Side-chain changes in a minibinder against a cyclic nucleotide-binding domain

A binder for this site had to cover a greasy helical surface while finding partners for the polar groups in and around it, since burying an amide or a charge without a partner costs energy. The target was a cyclic nucleotide-binding domain-containing protein from Bacteroidota, and the binder was a helical miniprotein of 88 residues.

Target sequence: MLEQVQYERFISLMPKDISISFKEAVKEKARFIVLKKGETLFDEHSKNNKAYYILKGSCVRYIITPSGDEKAIFFHTEDFLPIIGNVYVRSQNSSVSYLIKANENTEVLEIDLSIQEPIKTDTVYIQFAMQNALSFFSIQNQIQNHLIGLSKEDFSRWLMKEYSFIFQRFHSKDIASFMGVTPTWLSLLKRKLAKKQSP

Starting binder: MSFFDRPDFGEFLQELADLVEDVAEEHSSPEVQEVVEELMEAIEAAQEVLDDDDDDDDDDDDDDIIQALMELIQKLLQRLMEILKRER

Folding the sequences together gives this model.
Amino acid sequence: MLEQVQYERFISLMPKDISISFKEAVKEKARFIVLKKGETLFDEHSKNNKAYYILKGSCVRYIITPSGDEKAIFFHTEDFLPIIGNVYVRSQNSSVSYLIKANENTEVLEIDLSIQEPIKTDTVYIQFAMQNALSFFSIQNQIQNHLIGLSKEDFSRWLMKEYSFIFQRFHSKDIASFMGVTPTWLSLLKRKLAKKQSP
Amino acid sequence: MSFFDRPDFGEFLQELADLVEDVAEEHSSPEVQEVVEELMEAIEAAQEVLDDDDDDDDDDDDDDIIQALMELIQKLLQRLMEILKRER
């Protein structure tokens, strides 16, 4: 059962004109979850019928390599792509293996995606879903364009400038994995950039 | 390997396609249908390029193609959002 204070926190982040049907569905189909740093939010054994909204904290999305290594591929915070899970779920046959772990103590709202059925004709909900998809896609495009178009050093400078919160909030190993570089390479680059900035 | 070669991105494209199809079912205006048609074609083309990257000769032309398709998809999504806001 979702408590009134957690419900009000979530609804305050939704579009102002979100429908009463959506609000009622959230009360019925959502639950509040607290994760400690390092706890798993989602893994290959999890049902792919949930979405998660980060109310506070941060998470890292990993893939599991064939060798069993965890490689960070994306980041989520309360202020950056706070929705984790499928943008819009029609298929239960997803074969993608994700591991999503809390990066710090994190509070999430877990929402059963059956919420979509009673509200899929709701224009405000559809626009909200489309906006979230657009945000995710736009960020992926921006990062990819810079990754292809710049040297690794210039890409790293750009990323540190535009996404400084990633470097402040997440572990260097995960940042290096996300950037497609080794932790040693990133450490050396950070040292190089710090020397240029020191008096 | 490009940022779009990750296993999760193909799943995202399919989920986006599903969402766009639902928009087309719920909105009958010719303007929405035209944008949806273009958007579905771009998504399907992007899915095809990603699949070919696994089986064929990898060259810089495939990277340029996928980048152009991703930019097109972004523009079409933005246009669709604008149309939906105007209609209701």
């Amino acid at each position: 059962m979702l408590e009134q204070v957690q419900y009000e926190r979530f609804i305050s982040l939704m579009p102002k004109d979100i429908s009463i049907s959506f609000k009622e569905a959230v009360k019925e189909k959502a639950r509040f979850i607290v994760l400690k740093k390092g706890e798993t939010l989602f893994d290959e054994h999890s049902k792919n019928n949930k979405a998660y909204y980060i109310l506070k904290g941060s998470c890292v999305r990993y893939i599991i390599t064939p060798s069993g290594d965890e490689k960070a591929i994306f980041f989520h915070t309360e202020d950056f792509l706070p929705i984790i899970g499928n943008v819009y779920v029609r298929s239960q046959n997803s074969s993608v293996s994700y591991l999503i772990k809390a990066n710090e103590n994190t509070e999430v709202l877990e929402i059963d995606l059956s919420i979509q059925e009673p509200i899929k004709t709701d224009t405000v909900y559809i626009q909200f879903a489309m906006q979230n998809a657009l945000s995710f896609f736009s960020i992926q495009n921006q990062i990819q364009n810079h990754l292809i178009g710049l040297s690794k050093e210039d890409f790293s400078r750009w990323l540190m400038k535009e996404y400084s919160f990633i470097f402040q909030r997440f572990h260097s190993k995960d940042i290096a994995s996300f950037m497609g570089v080794t932790p040693t390479w990133l450490s050396l680059l950070k040292r190089k950039l710090a020397k240029k900035q020191s008096p | 390997m490009s940022f779009f070669d990750r296993p999760d991105f193909g799943e995202f494209l399919q989920e986006l396609a599903d969402l766009v199809e639902d928009v087309a079912e719920e909105h009958s205006s010719p303007e929405v249908q035209e944008v949806v048609e273009e958007l579905m074609e771009a998504i399907e083309a992007a899915q095809e390029v990603l699949d070919d990257d696994d089986d064929d000769d990898d060259d810089d032309d495939d990277d340029d193609i996928i980048q152009a398709l991703m930019e097109l998809i972004q523009k079409l999504l933005q246009r669709l959002m604008e149309i939906l806001k105007r209609e209701r």

All structures and gains or losses in binding described here were predicted by computation, not measured. A script made each variant from the template, meaning the best design up to that point, and the two were compared.

1. L19I with Q78N ranked far lower than the template. Binder L19, in helix 1, had rested against target Y88, A129 and M130, while Q78, in helix 3, only grazed target L134. Isoleucine branches nearer the backbone than leucine and may have fitted that hydrophobic patch poorly, but the variant could not be placed confidently on the target.

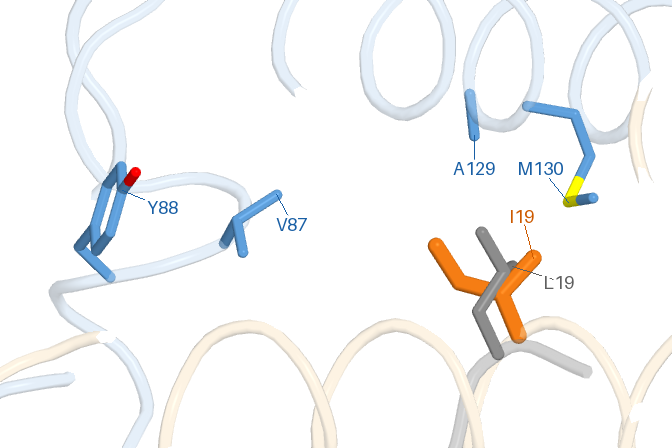
L19I beside target V87, Y88, A129 and M130, with the old side chain gray, the new one orange and the target's residues blue. These views use one predicted model apiece and draw its polar contacts as dashes; only those that persist from model to model count as bonds in the text.

2. For R6H with L19F, the predicted effect was strongly negative. Binder R6, in the N-terminal loop, had lain against target I73 and hydrogen-bonded to its backbone. Histidine has less reach, and phenylalanine needs more room than leucine. With no reliable pose, either change could have been responsible.

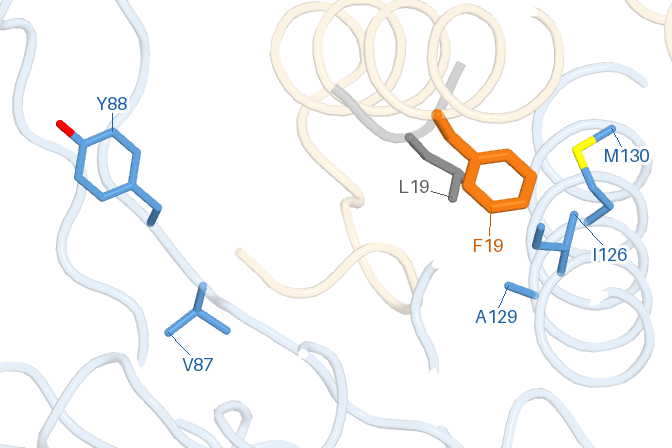
L19F near target Y88, I126, A129 and M130.

3. F4Y with L19Y ranked lower. Binder F4, also in the N-terminal loop, had leaned on target Q144. Both changes introduced a hydroxyl, and position 19 again received a bulky ring where leucine had met target A129 and M130. The binding arrangement was uncertain, leaving the cause open.

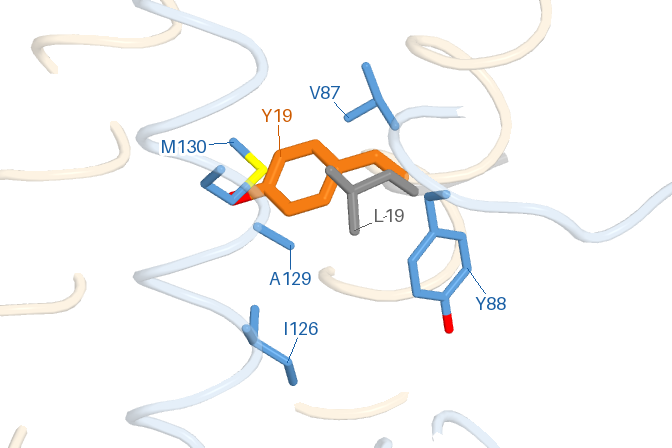
L19Y laid onto the template's pose, near target Y88, A129 and M130.

4. E15K with L77V had a large negative predicted effect. Binder E15 had touched target N86 and hydrogen-bonded to the backbone of V87, and binder L77 had met target L134. Lysine cannot accept a hydrogen bond as glutamate does, and valine is shorter than leucine and less suited to a helix. Both explanations remained tentative without a dependable pose.

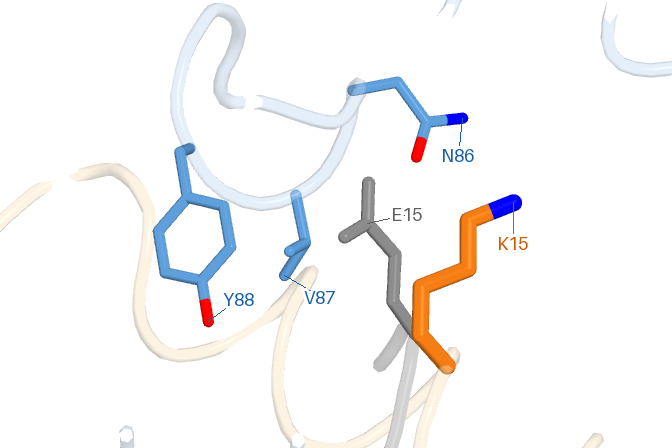
E15K beside target N86, V87 and Y88.

5. D18W with M70W fell far down the ranking. Binder D18 had lain against target R90, while M70, in helix 3, had covered target F137 and made a backbone hydrogen bond to N141. Rigid indole rings may have been hard to accommodate in place of a small acid and a flexible methionine, though no convincing complex emerged to show it.

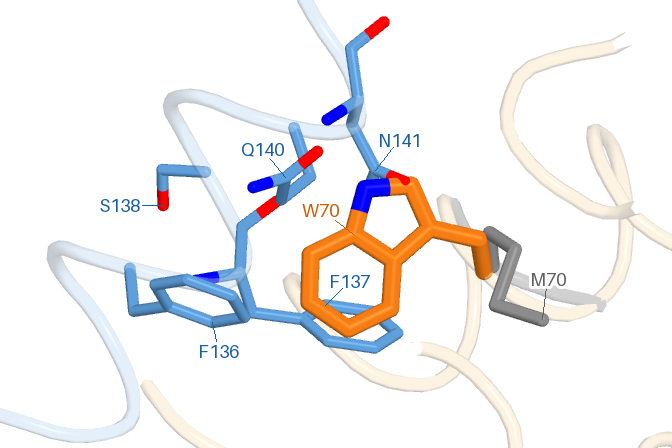
M70W laid onto the template's pose, near target F136, F137 and N141.

6. The predicted effect of F4L with L84N was negative. Binder position 4 lost its contact with target Q144 and found no stable replacement. Binder L84 had barely reached target Q127, whereas N84 touched and hydrogen-bonded to T123. The binder also sat differently, so the new bond belonged to another arrangement, and one that was less favored overall.

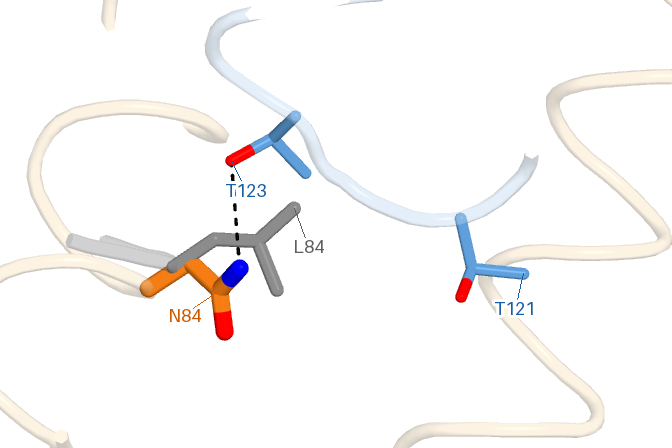
L84N near target T121 and T123, with the old binder laid onto the new pose.

7. F4L with Q78D also ranked lower, and its placement was unreliable. Leucine removed the flat ring that had met target Q144, and aspartate put a charge where binder Q78 had brushed the hydrophobic target L134. Both F4L variants had now lost ground, hinting that a ring suited position 4, although each carried a second change.

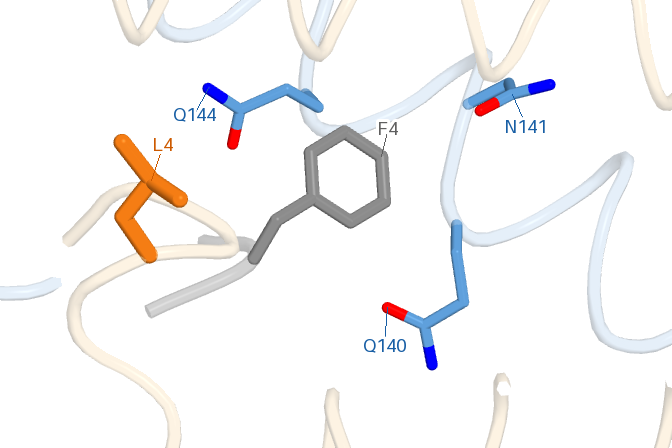
F4L laid onto the template's pose, near target Q140, N141 and Q144.

8. D18R with Q74N ranked below the template. Binder R18 held no lasting contact where D18 had met target R90, perhaps because like charges repel. Binder Q74 had hydrogen-bonded to target S138 and N141; the shorter N74 kept S138 and touched F137, but no longer bonded to N141. Binder E15 also lost target N86 and V87, and L19 lost Y88, suggesting a looser hold on that target loop.

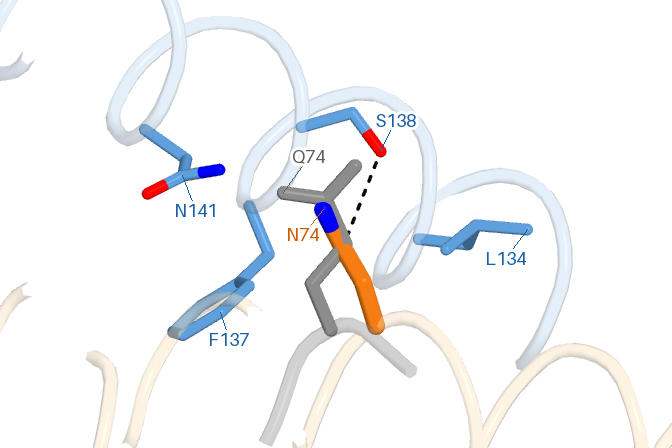
Q74N among target L134, F137, S138 and N141.

9. L19Q with L84Y gave a strongly negative predicted effect. Glutamine put a polar amide where binder L19 had met target Y88, A129 and M130, and tyrosine enlarged a residue at the edge of the interface near target Q127. Loss of hydrophobic contact was a plausible cause, but no trustworthy pose supported it.

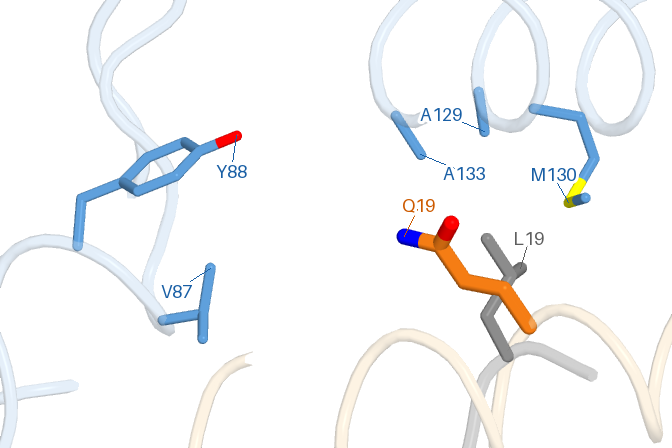
L19Q beside target Y88, A129, M130 and A133.

10. L19I with L84F ranked far lower, again without a well-defined complex. Binder position 84 gained a ring where leucine had scarcely met target Q127. Branched, aromatic and polar replacements of binder L19 had all accompanied losses, suggesting that leucine's shape suited the patch at target A129 and M130, though none was tried alone.

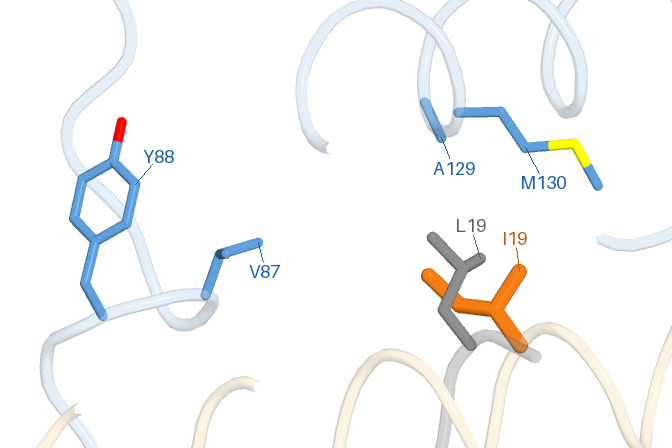
L19I beside target V87, Y88, A129 and M130.

11. For E26D with I73T, the predicted effect was negative. Binder E26 had reached target T121, and binder I73 had rested on target F137. Shortening the acid and making the isoleucine smaller and polar could each have weakened those contacts, but the modelled pose was too uncertain to tell.

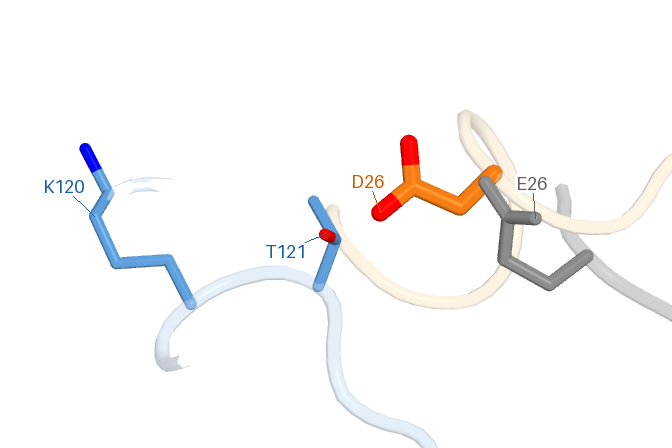
E26D near target K120 and T121.

12. P7I with E15N ranked lower. Binder P7, at the start of helix 1, had only skimmed target I63, and replacing it freed a constrained backbone. Asparagine at binder position 15 had less reach toward target N86 and V87 and, like lysine earlier, lacked the negative charge. No firm pose was available to separate these effects.

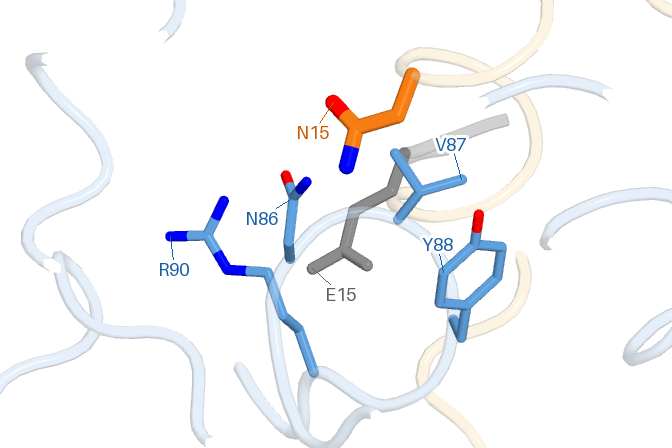
E15N near target N86, V87, Y88 and R90.

13. F4Y with F9N ranked higher and became the template. Binder F4 had touched only target Q144, but Y4 also lay against Q140 and N141 and hydrogen-bonded to N141. Binder position 9 traded contact with target F137 for a hydrogen bond to Q140. Elsewhere, binder F3 gained target I143, while D8 lost Y98, D18 lost R90, and E15 lost its bond to V87. Pairing polar groups with the target's amides probably outweighed these losses. Since F4Y had also appeared in variant 3, either L19Y was the liability there or Y4 needed N9.

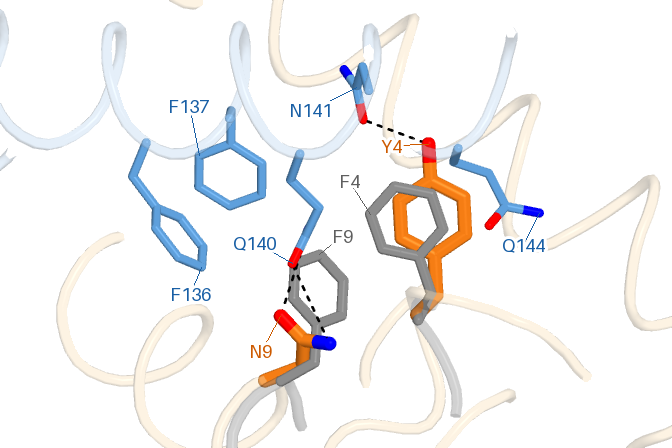
F4Y and F9N near target F137, Q140, N141 and Q144.

14. E11D with F12W had a strongly positive predicted effect, and both changes were carried forward. In the new template, binder E11 had only grazed target Y98, and F12 had rested on F136 alone. D11 hydrogen-bonded to target S94, while W12 spread across N132, A133, F136 and F137. Binder S2 also gained a hydrogen bond to target Q144, and F3 reached L147. The broader indole probably covered the helical face better while the shorter acid suited the loop serine, but their shares could not be separated.

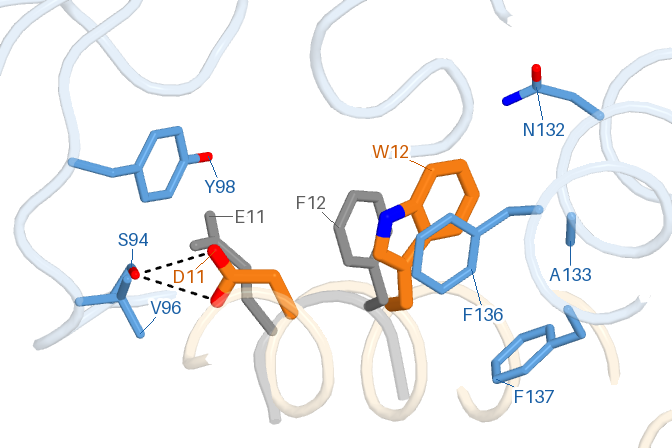
E11D and F12W near target S94, Y98, N132, A133, F136 and F137.

15. D5H with D8L ranked far lower. Binder D5 had held no persistent contact, and H5 merely brushed target Q140 and Q144. Binder D8 had formed a salt bridge with target R61, whereas L8 made only glancing contacts with R61, F74, Y98 and Q140. The pose shifted: binder Y4 gained target I73, but S2 and F3 lost their hydrogen bonds to Q144, and F3 left I143. Removing the arginine's charged partner may have unsettled the binder's N-terminal region, though D5H could have contributed.

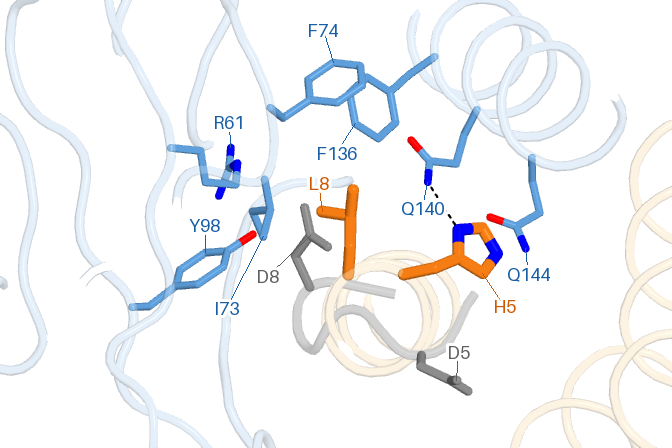
D8L and D5H near target R61, F74, Y98, Q140 and Q144.

The best design was variant 14, carrying F4Y, F9N, E11D and F12W. It ranked far higher than the starting binder, and its interface was predicted with confidence.

Final binder: MSFYDRPDNGDWLQELADLVEDVAEEHSSPEVQEVVEELMEAIEAAQEVLDDDDDDDDDDDDDDIIQALMELIQKLLQRLMEILKRER

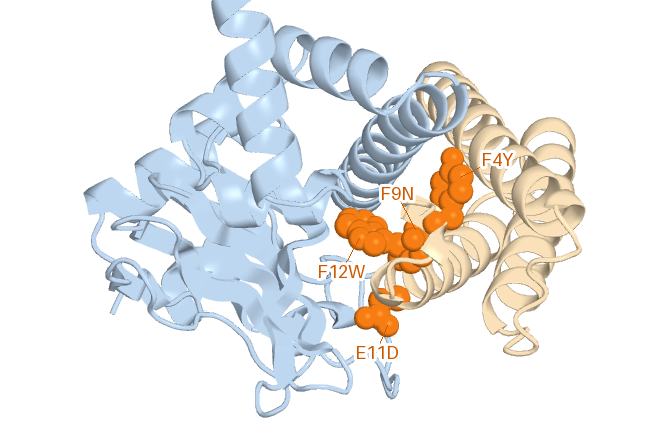
The final complex, with the target pale blue, the binder pale orange and the side chains that differ from the start as orange spheres.

The predictions favored hydrophobic cover along the target's helical face: a broad aromatic at binder position 12 over target A133, F136 and F137, and leucine at 19 against A129 and M130. Binder F3 covered target I143, L147 and F178, while binder M70, L77 and M81 lined the stretch from target M130 to F137.

Around this core, they favored polar side chains of matching reach: binder Y4 and Q74 for target N141, N9 for Q140, D11 for S94, and a negative charge at position 8 for R61. Because changes came in pairs, these preferences were inferences. The changes to avoid, on the same evidence, were replacing binder L19 or E15, removing the ring at 4 or the acid at 8, and shrinking the helix 3 residues at 73, 74 and 77.